Side-chain recognition between a minibinder and a bacterial transglutaminase

The starting design was a 65-residue minibinder directed at a transglutaminase from Gammaproteobacteria.

Target sequence: MIVKHLRLPCLFIALSASPATAYISQSFSYDFYNQLTLEYGDDATARAKRWQSLLESSKLSSDWDKVNKINNFFNREIIYKTDSELWKKPDYWASPAETIGQGMGDCEDFVIAKFFSLIALGIPEEKLRLMYVRHLKVNQPHMVLLYTENKTAKTVVLDNFNPQILPTSLRRDLKPIYSFNGQGLWTAKAKGRGKKVTNSRGVSAWRDLVTKIEKNNI

Starting binder sequence: MLTPRDVAEMIIAAQDRGVKDPEEFVRFFNREFRERFGRPPSIFGDFTPEALIEIWKNTEDWDDE

Modelled complex:
């Protein structure tokens, strides 16, 4: 249940309530693996096969199990590196496939890969936020993924720097700045819900990334 | 161009400077933007000045609940 949050099959599809909802067109085809091996090598292909196996075996897992498995997978499989070292473009956001292929990424790449993997597993987008935080130990921007299971659940933090999935109240080393997903941009507020920013056109870097993923670009 | 990470960095810098009100924030942001990009700000793409003020004003610690 991954790719299509379609869409009523009616003339009003263009008026979809979630036009920024990202769909991963999961193509673990022969051509995908051939391209991956050619560009990134055999280690990348092995990593992609583990990723595919995880997604397939987790389809019927509980949402909490999905969140744990995806968090652990990327934290284990991907080596942290800054974007300027990897892509020659300090503002480049890699697709999940590019991050899997490279085997390296910065905090944004971890969060993006986790986000789209969870979407592919059927986690509703409204439960997920990408959040820029201030990491108080190093006084730098950092990005984490927020997950809120339901209205009464505490919001938890998926972070490549801390393997424990902890509630926000136990992440006092982070100070929230702002969050977003395909549906909007929010100020930093308690529980990661925030106030929606009214004068925002969304995040164009995010829309560009979604377009790349929908076209199955690597 | 102003990236999402640039926004976070500029908010952090405003916090460290002790910026206290929206007018001071706009002056600070314009100075920081010019220093980073070598030109005055005119259009910020995704992040209008109003949106940036709103983000900066609503920076909060985590909920203790």

The binder's first helix lay across target strand residues Y132, R134, P141, I177 and Y178. A binder loop carrying D46 and F47 met the target's S204, Y178 and L185, the third helix ran past target T187 and V197, and W62 in the tail reached target M131 and P176. Every structure and binding outcome described here came from computational prediction, not from experiment. At each step, edits were made to the incumbent, the best design so far, and judged against it.

Step 1. The edits were Q15E, I55F, E60G and E65K. In the binder, Q15 had hydrogen-bonded to target R134, I55 had rested on target I177 and Y178, E60 had paired with target K189, and E65 had lacked a steady partner. The set was predicted to be neutral, and the starting design stayed. E15 formed salt bridges with target R134 and K175, while F55 left I177 and spread toward L185, W186 and V197. G60 exchanged its salt bridge for a backbone hydrogen bond to target P176, and K65 remained free. Gains and losses may have cancelled.

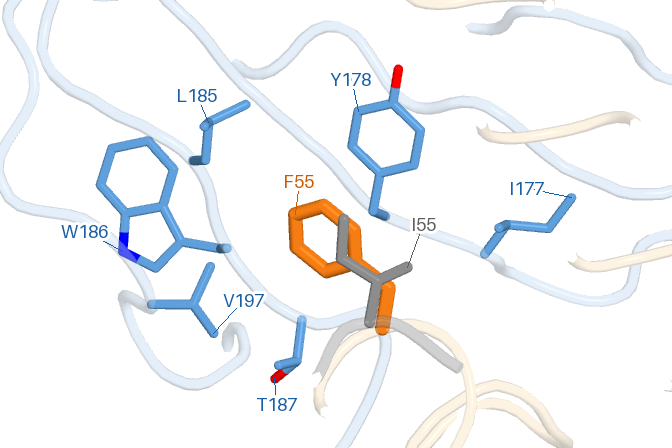
I55F beside target I177, Y178, L185 and V197, with the old side chain gray, the new one orange and target residues blue. The close-ups each come from a single predicted structure, whose polar contacts are dashed; some don't hold up in repeat predictions, and the text doesn't count them.

Step 2. D16N, F47N, E54Y and I55A came together. Binder D16 and E54 had formed salt bridges with target R134 and K195, respectively, while F47 and I55 had both leaned on target Y178. A large loss was predicted, and the set was dropped. N16 kept only hydrogen bonds, N47 turned to the backbone of target R201, Y54 lay on T187 and V197, and A55 scarcely reached the target. Uncovering the hydrophobic patch around Y178 probably hurt, although the lost charge pairs may have shared the blame.

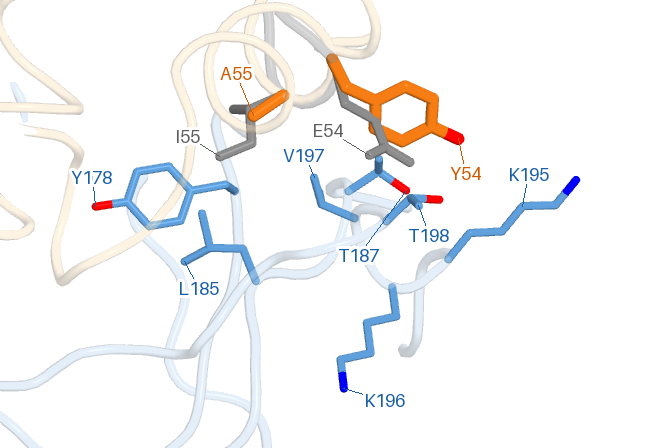
E54Y and I55A near target Y178, T187, K195 and V197.

Step 3. This step combined R5F, Q15E, A51V and T59V. Binder R5 had paired with target E108 and lain against Y132 and P141, and Q15 had hydrogen-bonded to R134. A51 and T59 had only grazed the target. The design ranked higher and became the incumbent, carrying all four edits forward. F5 kept the contacts with Y132 and P141 without the salt bridge, E15 engaged R134 and K175, V51 settled on target V197, and V59 met K175 and I177. Added nonpolar contact and better charge matching were plausible causes, but no edit could be credited alone.

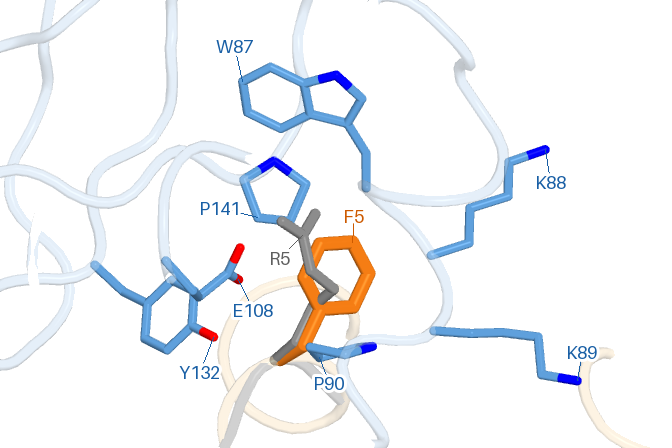
R5F near target E108, Y132 and P141.

Step 4. Next came A8V, I12L, E50Q and E54D. Binder A8 had sat against target Y132 and P141, and I12 against R134, Q140, P141 and I177. E50 and E54 had made little or no contact. The combination was predicted to weaken binding and was set aside. V8 additionally reached target Y178, L12 lost Q140, and Q50 and D54 remained marginal. Binder D16 also lost its hydrogen bond to target N139, so the reshaped side chains may have disturbed the seating of the first helix.

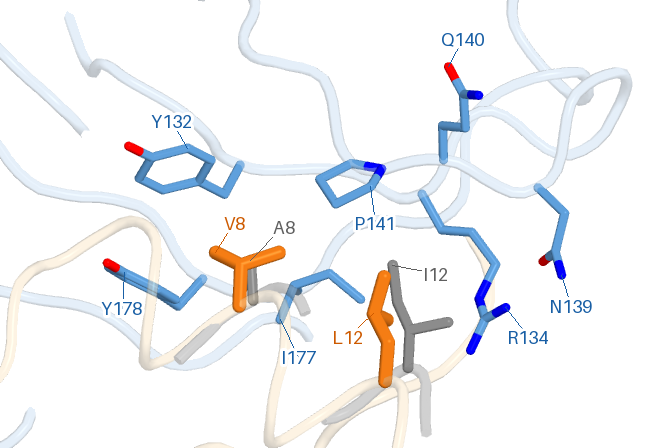
I12L and A8V among target Y132, R134, Q140, P141 and Y178.

Step 5. F5A removed the ring that had rested on target Y132 and P141. The prediction was essentially unchanged, and the incumbent kept F5. A5 still touched Y132 and made a backbone hydrogen bond to it. An aromatic side chain therefore seemed unnecessary at this position.

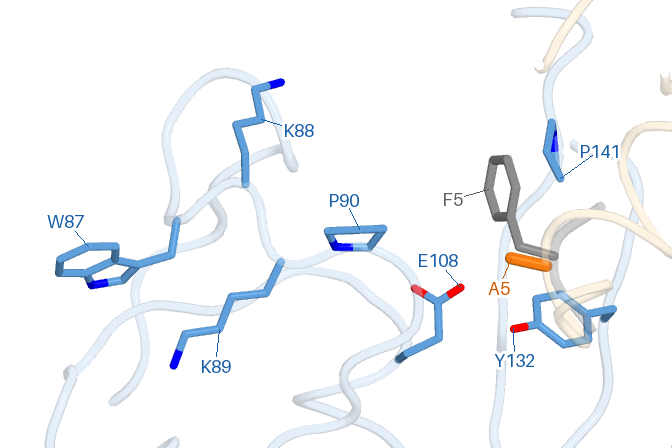
F5A near target Y132 and P141.

Step 6. I11F replaced a first-helix residue that had lain against target I177. The edit was predicted to be deleterious and was not kept. F11 found no partner beyond I177, and binder V59 lost contact with target K175. The rigid ring may have fitted less well than isoleucine, though the contacts gave little evidence of why.

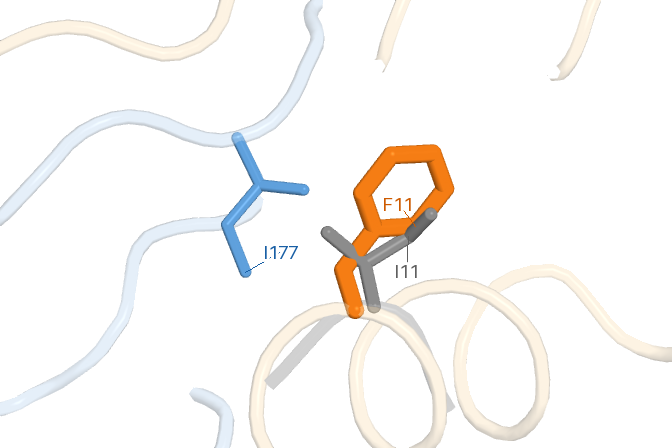
I11F beside target I177.

Step 7. P4I altered the start of the first helix, where proline had nestled among target W93, Y132 and A205 and made a backbone hydrogen bond to Y178. The design ranked far lower, so proline stayed. I4 kept that bond and reached target F180 and V203, but left A205. Farther along the helix, binder A8, I12 and D16 each lost a contact. Proline's compact ring, well suited to a helix's first turn, probably set a position that the bulkier residue could not preserve.

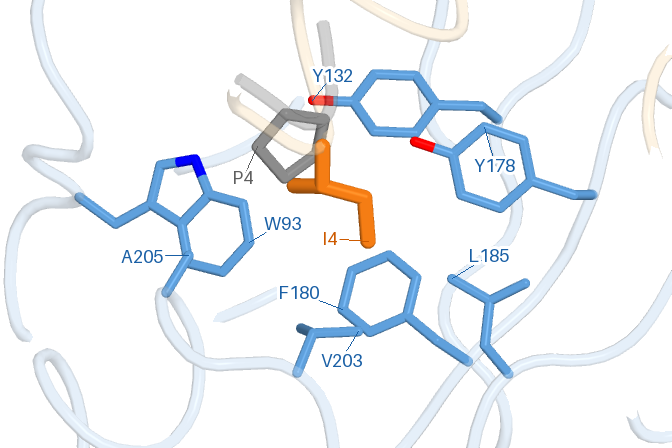
P4I among target W93, Y132, Y178, F180, V203 and A205.

Step 8. The edits were E15Q, F47S, E54M and D63E. Binder E15 had bridged target R134 and K175, F47 had covered Y178 and L185, E54 had brushed T187 and K195, and D63 had touched K191. The result was a predicted loss, leaving the incumbent in place. Q15 retained only a hydrogen bond to R134, and S47 had no lasting contact. M54 met target V197, and E63 shifted to A190. As in step 2, replacing F47 coincided with loss of binder D46's hydrogen bond to the target S204 backbone, suggesting that the ring helped position this loop.

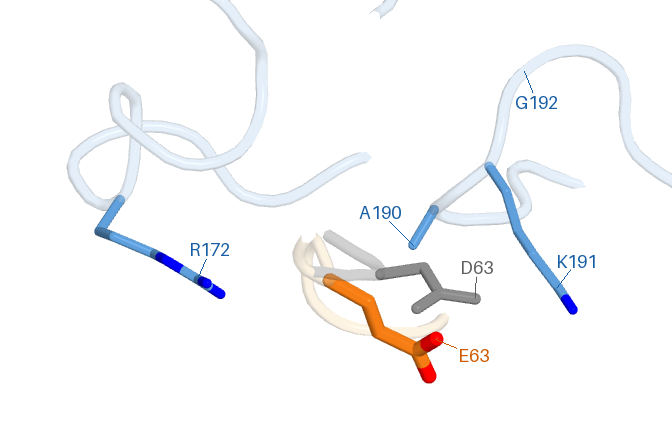
D63E near target R172, A190 and K191.

Step 9. W62S replaced the tail tryptophan, which had lain on target M131, T168 and P176 and hydrogen-bonded to the backbone of R171 and L174. The design ranked about level with the incumbent, which was retained. S62 merely skimmed target K175, and binder D64 lost a salt bridge with target R172. The contacts did not explain this tolerance; the tail may have contributed less than its appearance suggested.

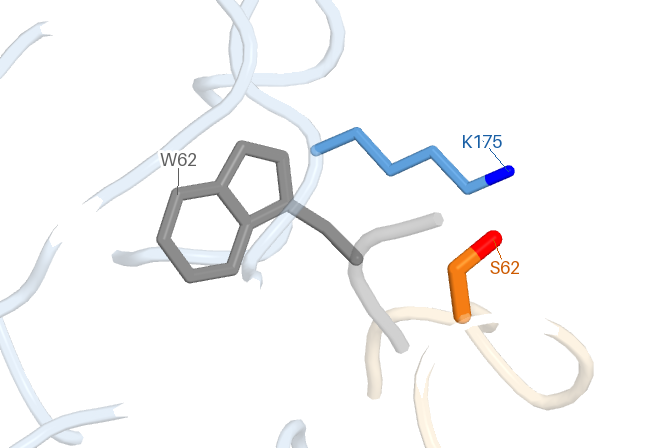
W62S near target K175, with the old binder laid onto the new pose.

Step 10. E15K, E54Y, I55M and D61Y were applied together. Binder E15 had paired with target R134 and K175, and I55 had contacted I177 and Y178, while E54 and D61 had been peripheral. The set was predicted to be strongly deleterious and was discarded. The binder could not be placed reliably, so no new contacts could be assigned. A lysine facing the positively charged R134 and K175 was a reasonable suspect, but the other edits could not be excluded.

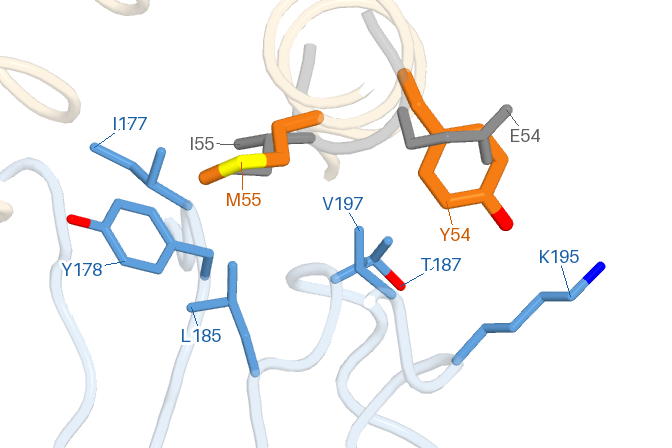
I55M and E54Y near target I177, Y178, T187 and V197.

Step 11. V7A shortened a first-helix side chain that had pressed on target Y178. The edit was predicted to be beneficial, and this design became the incumbent. A7 made only glancing contact with Y178. Elsewhere, binder E54 gained contact with target V197 and hydrogen bonds to T198, while binder D46 lost a salt bridge with target R207. The smaller residue may have allowed the helices to settle more favorably around Y178.

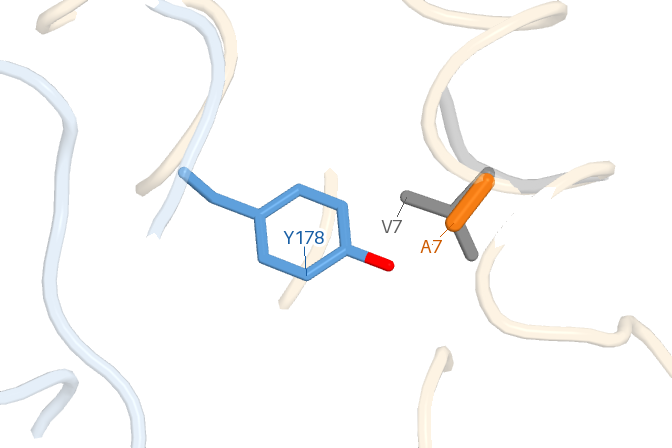
V7A beside target Y178.

Step 12. D63N removed the charge from a tail residue that had touched target A190 and K191 and hydrogen-bonded to the K191 backbone. The effect was predicted to be neutral, and D63 was kept. N63 held no persistent contact, again implying that the tail's interactions were dispensable.

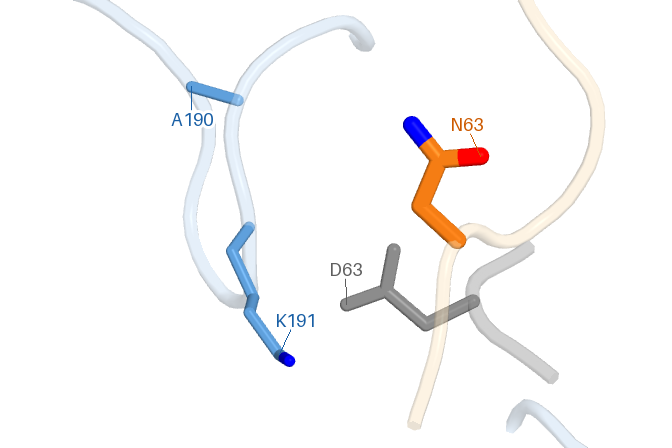
D63N near target A190 and K191.

Step 13. E65A changed the binder's terminal residue, which had made a backbone hydrogen bond to target K154. Neither gain nor loss was predicted, so the incumbent stood. A65 only brushed K154 and target S169. A bond at a presumably mobile chain end was probably worth little.

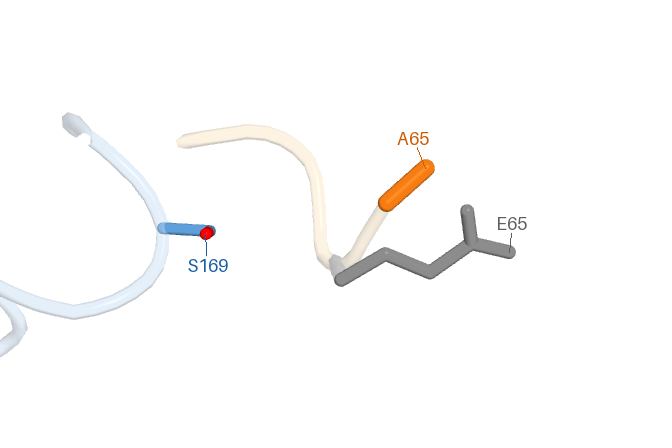
E65A near target S169.

Step 14. This step joined F5S, D46H, E60Y and D63F. Binder F5 had contacted target Y132 and P141, D46 had hydrogen-bonded to the side chain and backbone of S204, E60 had touched K189, and D63 had met A190 and K191. The design was predicted to bind much more weakly and was rejected. S5 stayed on Y132, Y60 disengaged, and F63 moved to target K175. H46 abandoned S204 for target L185, T198, G202 and V203. Since positions 5 and 63 had tolerated other edits, D46H was a likely contributor, although it was never tested alone.

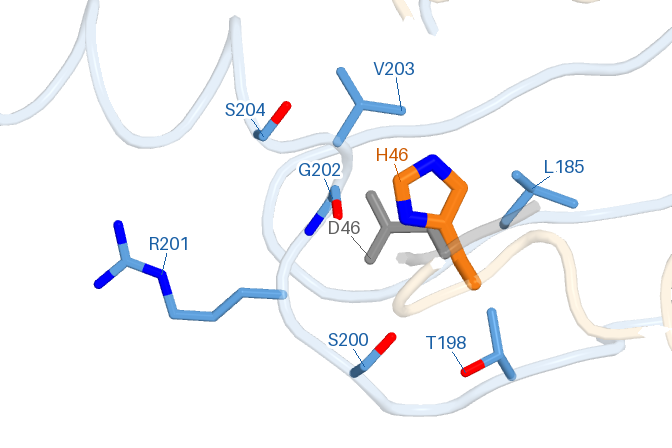
D46H near target L185, T198, G202, V203 and S204, with the old binder laid onto the new pose.

Step 15. E65Q placed an amide at the terminus, where glutamate had made its backbone hydrogen bond to target K154. The ranking was effectively the same, and the edit was not adopted. Like alanine, Q65 only grazed target K154 and S169, consistent with a position indifferent to these changes.

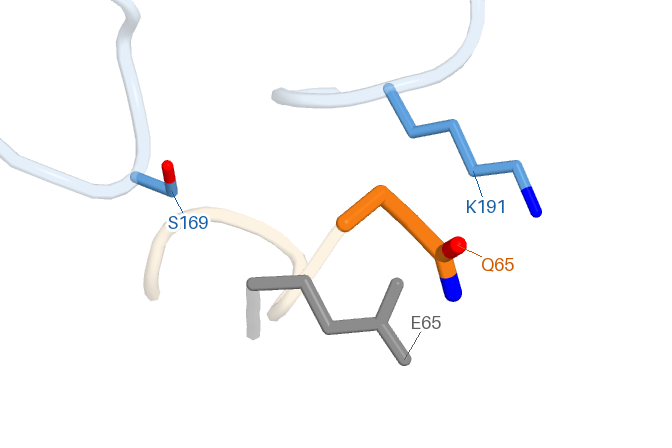
E65Q near target S169 and K191.

The best design overall was that of step 11, carrying R5F, V7A, Q15E, A51V and T59V. It ranked higher than the start and had a confidently predicted interface.

Final binder sequence: MLTPFDAAEMIIAAEDRGVKDPEEFVRFFNREFRERFGRPPSIFGDFTPEVLIEIWKNVEDWDDE

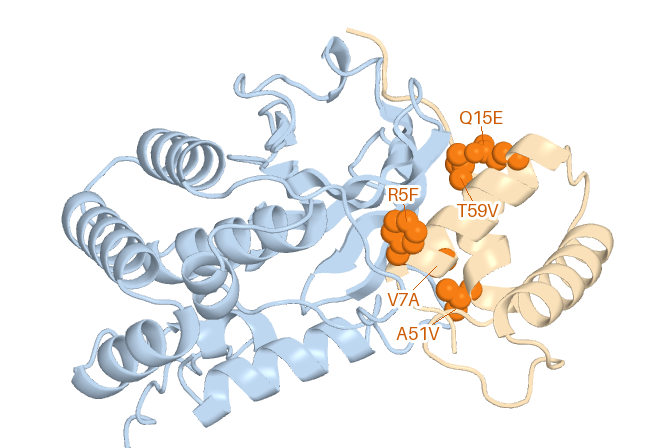
The final complex, with the target pale blue, the binder pale orange and side chains that differ from the start shown as orange spheres.

The predictions favored a closely fitted first helix on the target's strands. Single edits supported proline at binder position 4, against target W93 and Y132, alanine over valine at 7, beside Y178, and isoleucine over phenylalanine at 11, on I177.

Evidence from combined edits was less certain. It favored keeping binder A8 and I12, acidic residues at 15 and 16 facing target R134, and aspartate at 46 for hydrogen bonding to target S204. It also favored substantial hydrophobic side chains at 47 and 55 over target Y178, with valines at 51 and 59 alongside. Glutamate at 54 was worth keeping, since every set that replaced it ranked lower. Binder positions 5, 62, 63 and 65 tolerated the single edits tried, so their contacts appeared secondary.

The changes to avoid, according to these predictions, were added bulk at the first helix's close contacts, positive charge opposite target R134 and K175, and small or polar replacements for binder F47 and I55.